Researcher: The target is an ABM domain-containing protein from Pseudomonadaceae: MKRTIVSLASCQAAAGQEEMLERRLGALLQCARADAACLGCELERQGQEWQLRGHWVSLQALEAHLQLPHMQVLGQLVSDGLVRRLQMSLTPVISRSPGG

The starting nanobody, numbered sequentially along its chain, is: QVQLVETGGGLVQPGGSLKLSCAASGSGLDFYSFGWYRQAPGKQRELVATMILGLALLSEDSVKGRFTISRDNAKNTVYLQMNSLKPEDTAVYYCNAESFLDTTETYWGQGTQVTVSS

The two are predicted to dock like this:
């Protein structure tokens, strides 16, 4: 039985880069929401950190999403000096339909 | 329960290349990110590159056309290709694994020395 996966990409902005980081994360959010394998995706700010949370039908679906050309934006957060820290965590969960 | 073994370090002249390898063994390897850090004498350990589910994240200082991170999933091995090496790249390079399931669970290799000098 495959479980669904909640991904959480946590970013702490480099000094002065908060607006650029939020704009780049917004682009990633829209890309995730366009993927049929994404069951839901949110971008939240918690103090000085941003969290991009996605819910995916499987780990393989998340891996496929990360290979899309647009996902270079995630790597660019680091290479362009926008973040002091970038971390990803995954939580396997029992899949539930919306409303259930 | 993850073991990491780095290889490929050594002495190289400025402008040269090295390819570092990090062989991972253990259970649940699909649920870890793997990365390379380095620590030069008198400096703090710094991120060079990490690989998250096949996506490469390279530090700004290491990115400008010189370093490439890659992974061979069949061998559970992560590579750092380093080109156009400079004396300031001299450091001990460490492989790192971080669990996606428990972000406090990390593993480090013993490190491999890279020395760039003429």

Modeller: All structures and binding effects discussed here are computed predictions, not experimental measurements.

Researcher: What does I52V/L53F do in the binder's CDR2?

Modeller: It is predicted to impair binding. In the starting design, our parent, Ile52 rests against target Met88. Leu53 nestles among target helix residues Leu59, Leu62, Glu63 and Leu66, and its backbone hydrogen-bonds to Gln67. A rigid phenyl ring may fit that patch poorly, but the variant has no reliable pose to show it.

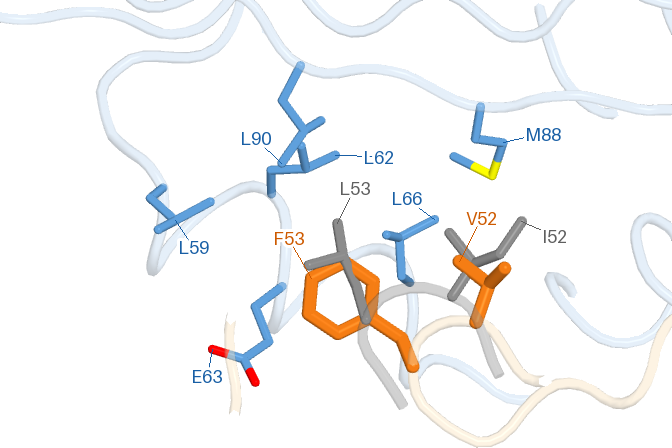
L53F and I52V near target Leu59, Leu66 and Met88, with old side chains gray, new ones orange and target residues blue. The close-ups each come from a single predicted structure, whose polar contacts are dashed; the text counts only contacts that most of the models share.

Researcher: How about D30Q/L57R, in CDR1 and CDR2?

Modeller: Predicted binding is weaker than the parent's. Binder Asp30 only grazes target Leu59, whereas Leu57 lies against target Gly75 and Leu86. The new contacts are uncertain, though burying arginine's charge on that nonpolar surface is a plausible cost.

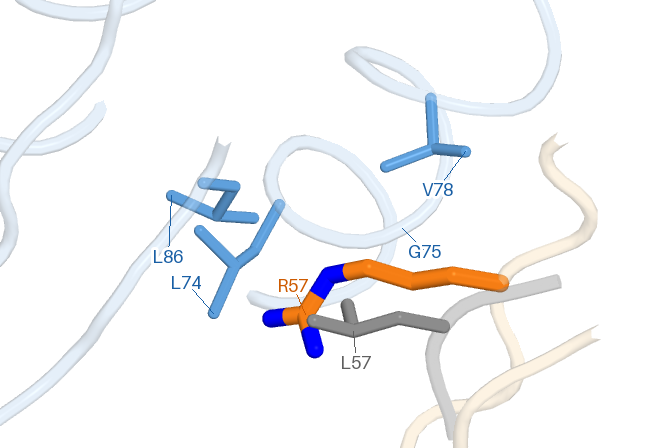
L57R beside target Leu74, Gly75, Val78 and Leu86.

Researcher: And L53N/L57I?

Modeller: This variant is inferior by the score and cannot be placed with confidence. Asparagine is close to leucine in size, but brings a polar amide to the position facing the target's helix leucines. Isoleucine keeps binder position 57 hydrophobic while moving its branch point. Either could contribute.

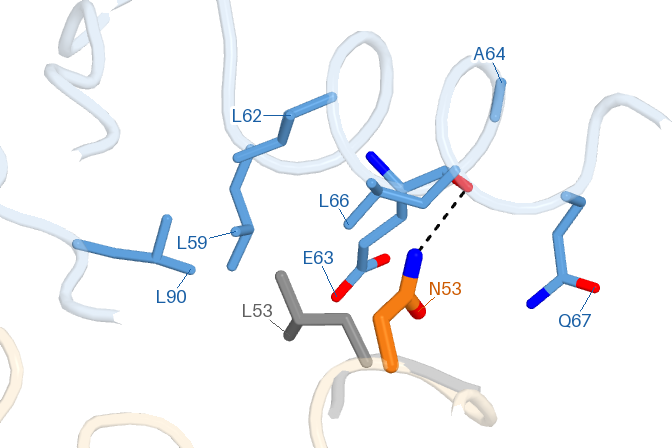
L53N with target Leu59, Leu62, Glu63, Leu66 and Gln67.

Researcher: What happens with F31L/L53G/F100I, one substitution in each CDR?

Modeller: It is expected to be a weaker binder. The parent's Phe31 touches target Leu59, and its Phe100 covers target Met88, Ser89 and Leu90, with a backbone hydrogen bond to Leu90. All three substitutions remove hydrophobic bulk, glycine most drastically. Lost packing is a reasonable inference, although no dependable pose emerges.

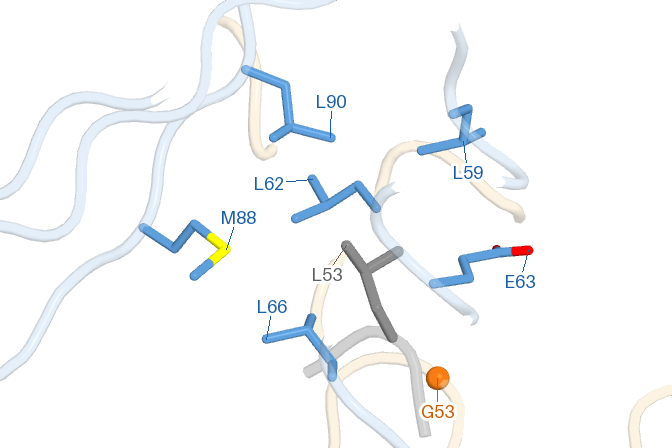
L53G laid onto the parent's pose, near target Leu59, Leu62, Glu63 and Leu66.

Researcher: What about F31W/I52S/L55E?

Modeller: The set is predicted to be harmful. Tryptophan enlarges the ring beside target Leu59, serine replaces the hydrophobic partner of target Met88, and glutamate puts a charge where binder Leu55 meets target Leu66 and Leu74. The polar groups may suit that surface badly, but the new arrangement is unresolved.

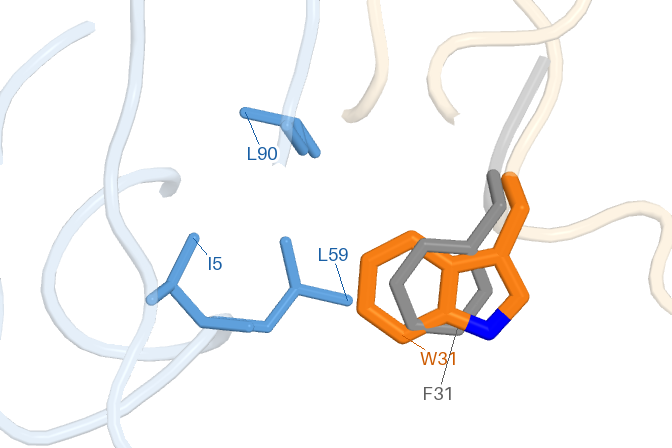
F31W laid onto the parent's pose, with target Ile5, Leu59 and Leu90.

Researcher: How does G54L/L101Q fare?

Modeller: It is inferior to the parent by the score. Binder Gly54 hydrogen-bonds through its backbone to target Gln67, and CDR3's Leu101 leans on target Pro92. Leucine allows fewer backbone shapes than glycine and might distort CDR2, while glutamine is a more polar partner for proline. Without a trustworthy pose, both ideas are tentative.

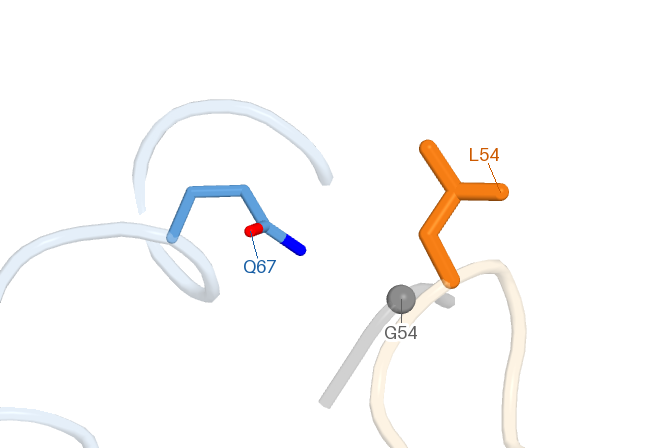
G54L next to target Gln67.

Researcher: And L53G/F100I, leaving binder Phe31 in place?

Modeller: Predicted binding is weaker here too, so the loss does not require F31L. Glycine removes the side chain that fits against the target helix, and isoleucine replaces the ring lying along the target strand. The pose is uncertain, and this pair cannot separate the two effects.

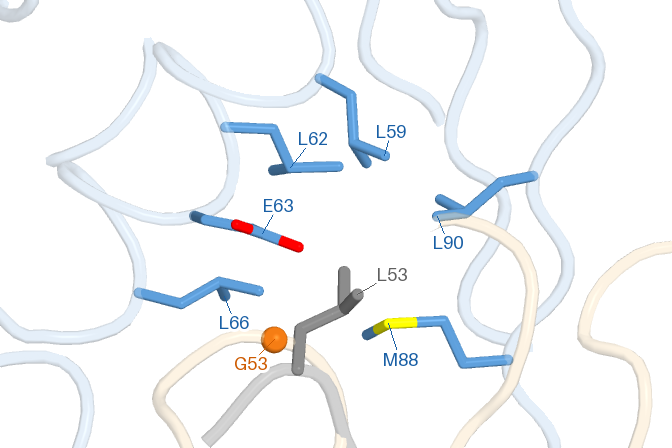
L53G among target Leu59, Leu62, Glu63, Leu66 and Leu90.

Researcher: What does S33I/L58I/F100I give?

Modeller: It is expected to be a far stronger binder, and it becomes the parent. In CDR1, Ser33 has no consistent target contact, whereas Ile33 reaches target Leu90. Binder position 58 trades a backbone hydrogen bond with target Ser79 for packing against Val78. Ile100 sits against target Leu59 and Leu90, giving up phenylalanine's contacts with Met88 and Ser89 and the backbone bond.

The binder also shifts. Its Ile52 and Leu53 now reach target Leu90, and its Leu57 reaches target Met88. Binder Gly54, Val63 and Leu101 lose their hold on target Gln67, Ser79 and Pro92, respectively. A hydrophobic cluster around Leu90 may outweigh those losses, though no single substitution can take the credit. Since F100I is tolerated here, L53G looks the likelier problem in their earlier pairing.

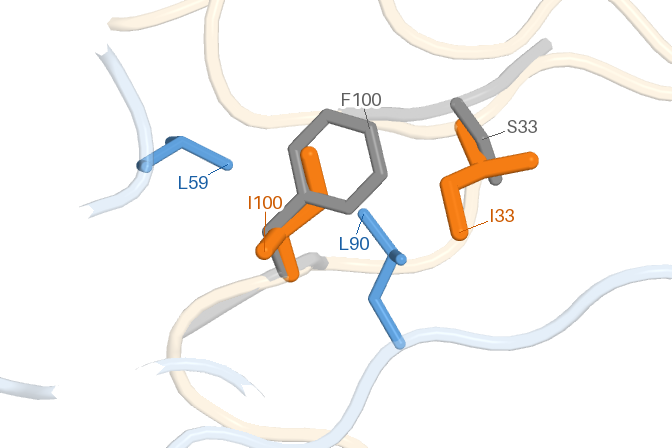
F100I and S33I at target Leu59 and Leu90, with the old binder laid onto the new pose.

Researcher: On that parent, what is the effect of I52V/S59Q/L101N?

Modeller: It is predicted to impair binding greatly. Binder Ser59 makes both a backbone and a side-chain hydrogen bond to the backbone of target Leu86. Gln59 keeps only the first, perhaps because it is too long to replace serine's hydroxyl. Val52 retains target Leu90 but loses Met88, and Asn101, like leucine, only skims target Arg3 and Pro92. A new contact between binder Glu60 and target Arg85 apparently does not compensate.

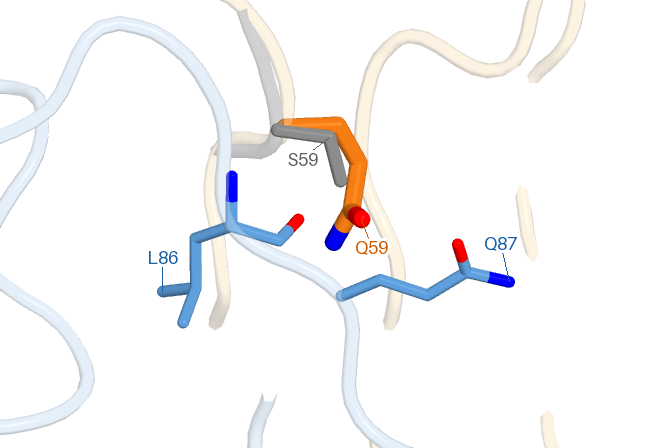
S59Q alongside target Leu86 and Gln87.

Researcher: What about F31I/S59I/I100P?

Modeller: Predicted binding is much weaker, with no reliable pose. Isoleucine lacks the hydroxyl that binder Ser59 offers target Leu86. Proline constrains CDR3 where Ile100 meets target Leu59 and Leu90, and F31I reshapes another partner of that Leu59. Any of these could matter.

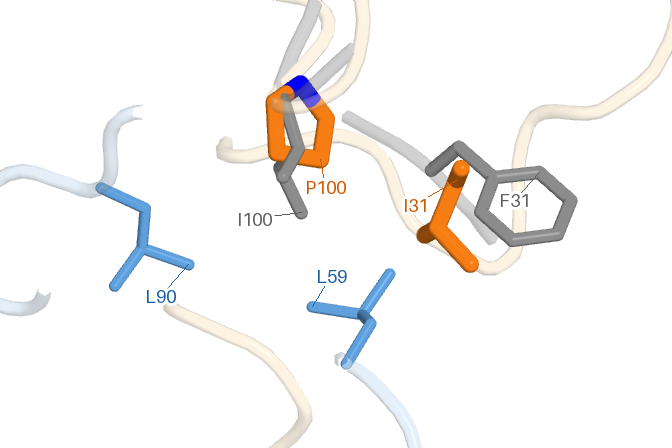
I100P and F31I laid onto the parent's pose, near target Leu59 and Leu90.

Researcher: And L57Y/I100V?

Modeller: It is far inferior by the score. The parent's Leu57 fits among target Leu74, Leu86 and Met88, where tyrosine may be too bulky or polar. The shorter Val100 may reach target Leu59 and Leu90 less well. The variant's own contacts are undetermined.

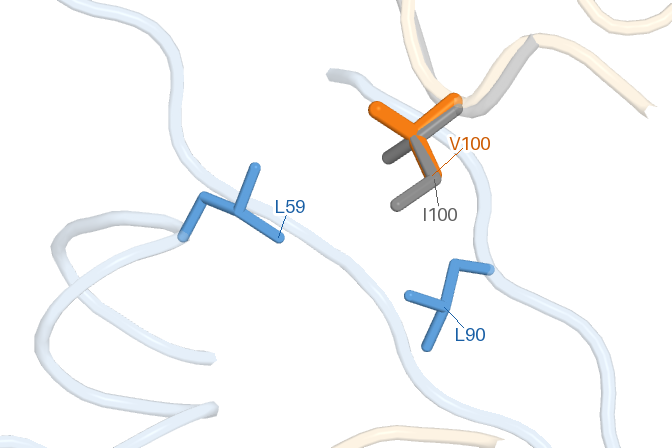
I100V laid onto the parent's pose, beside target Leu59 and Leu90.

Researcher: How does L57E/L101V compare?

Modeller: The pair is predicted to be very harmful, and its placement is unclear. Binder Leu101 has little contact to lose, so suspicion falls on Glu57. Its carboxylate would have to shed water to occupy leucine's hydrophobic site.

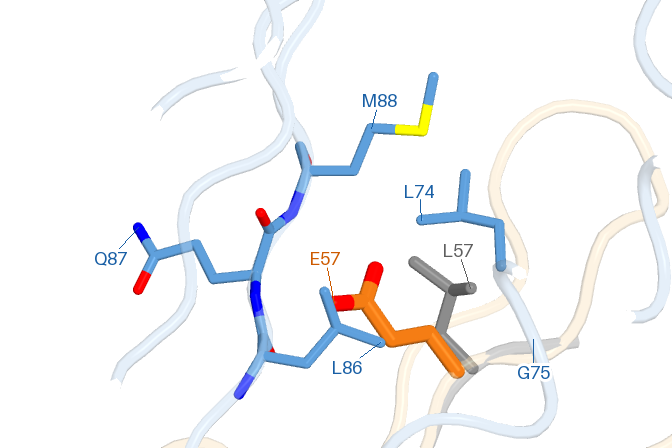
L57E laid onto the parent's pose, among target Leu74, Leu86 and Met88.

Researcher: What of L57F/L101Y?

Modeller: It is expected to be a much weaker binder, again without a settled pose. Phenylalanine keeps binder position 57 nonpolar, which suggests that shape also matters between target Leu74, Leu86 and Met88. The tyrosine in CDR3 could share the blame.

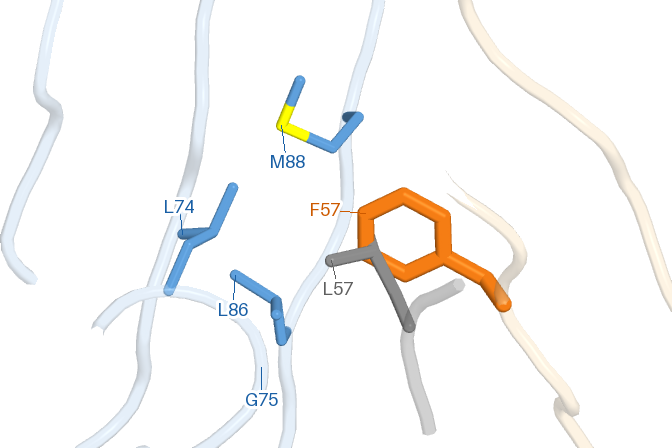
L57F with target Leu74, Gly75, Leu86 and Met88.

Researcher: What does S59M/T103I do?

Modeller: It is predicted to impair binding severely. Methionine cannot reproduce the hydroxyl bond from binder Ser59 to target Leu86, while CDR3's Thr103 only brushes target Leu90 and Pro92. No credible pose is available, but losing that bond fits all three serine replacements.

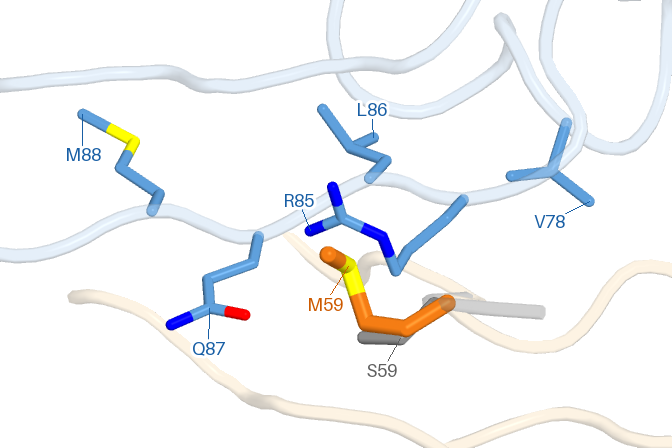
S59M laid onto the parent's pose, near target Arg85, Leu86 and Gln87.

Researcher: And F31L/L55M?

Modeller: This variant is far inferior to the parent by the score. Binder Phe31 contacts target Leu59, and binder Leu55 contacts target Leu74. Both replacements stay hydrophobic, yet the binder can no longer be placed reliably. The contacts do not explain so large a loss.

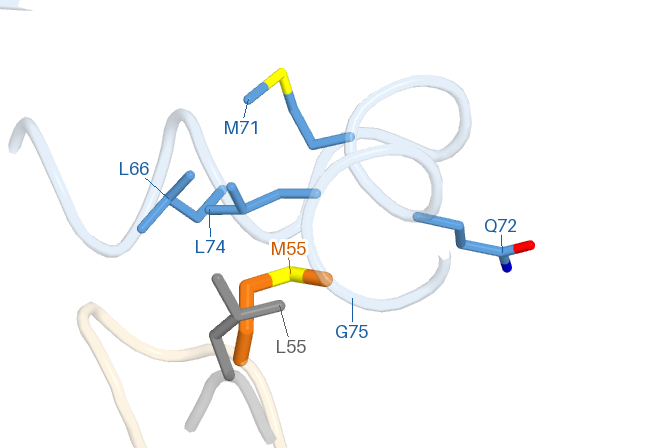
L55M near target Leu66, Met71 and Leu74.

Researcher: What about F31L/I52V?

Modeller: It is predicted to improve binding, and it becomes the parent. Val52 keeps both of isoleucine's target partners, Met88 and Leu90, while Leu31 has only a glancing contact with target Leu59. These contacts offer no clear reason for the gain. Both substitutions also occur in inferior variants, which points toward their companions there, including L55M, although effects may depend on the combination.

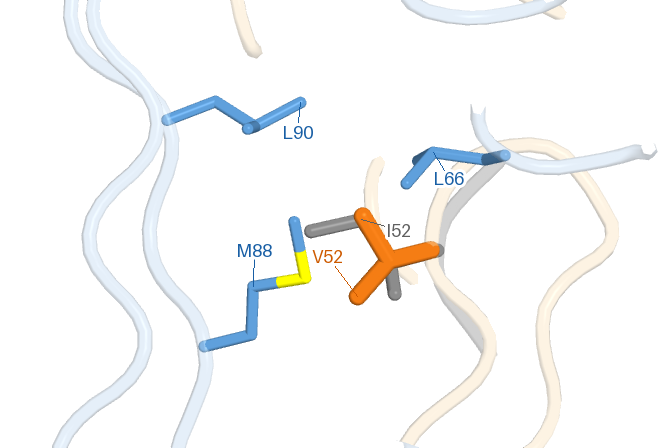
I52V beside target Leu66, Met88 and Leu90.

Researcher: How does L53F/L101T fare?

Modeller: Predicted binding is far weaker. In this parent, Leu53 bridges the target helix and Leu90, and Leu101 lies against target Arg3. Phenylalanine may crowd the first site, and threonine may fall short at the second. The pose is too uncertain to tell.

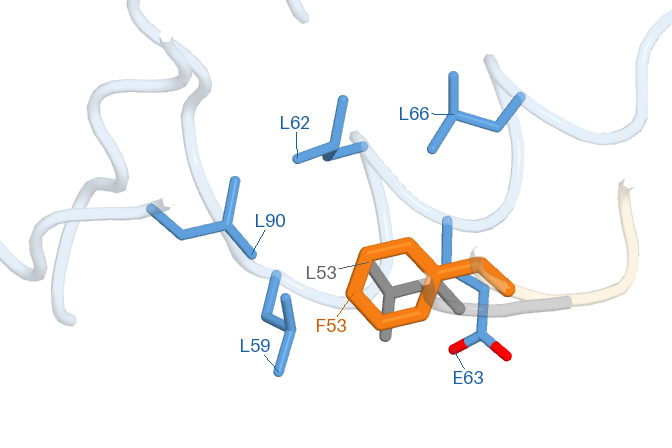
L53F among target Leu59, Leu62, Glu63, Leu66 and Leu90.

Researcher: Which design is best overall?

Modeller: The one carrying F31L/S33I/I52V/L58I/F100I, which has a confidently modelled interface and is expected to be a far stronger binder than the start: QVQLVETGGGLVQPGGSLKLSCAASGSGLDLYIFGWYRQAPGKQRELVATMVLGLALISEDSVKGRFTISRDNAKNTVYLQMNSLKPEDTAVYYCNAESILDTTETYWGQGTQVTVSS

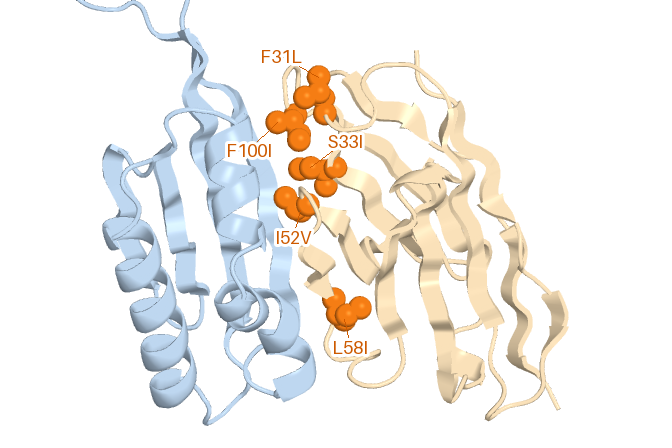
The whole final complex, with the target pale blue, the binder pale orange and side chains that differ from the start as orange spheres.

Researcher: What does this target want from a binder?

Modeller: The predictions favor branched aliphatic side chains across its hydrophobic helix and strand surface. Binder Ile33, Val52, Leu53 and Ile100 surround target Leu90, with Leu53 also fitting against the helix and bonding through its backbone to Gln67. Binder Leu57 joins target Leu74, Leu86 and Met88, while Ile58 meets target Val78.

They also favor a small hydroxyl side chain at binder position 59, where serine bonds to the backbone of target Leu86. The framework contributes too: Asp61 pairs backbones with target Arg84, and Leu47 and Lys64 touch target Gln87 and Val78, respectively.

They disfavor variants with aromatic, polar or absent side chains at binder position 53, charges or rings at 57, or replacements for Leu55 or Ser59. Because every variant combines substitutions, these preferences remain inferences about the individual positions.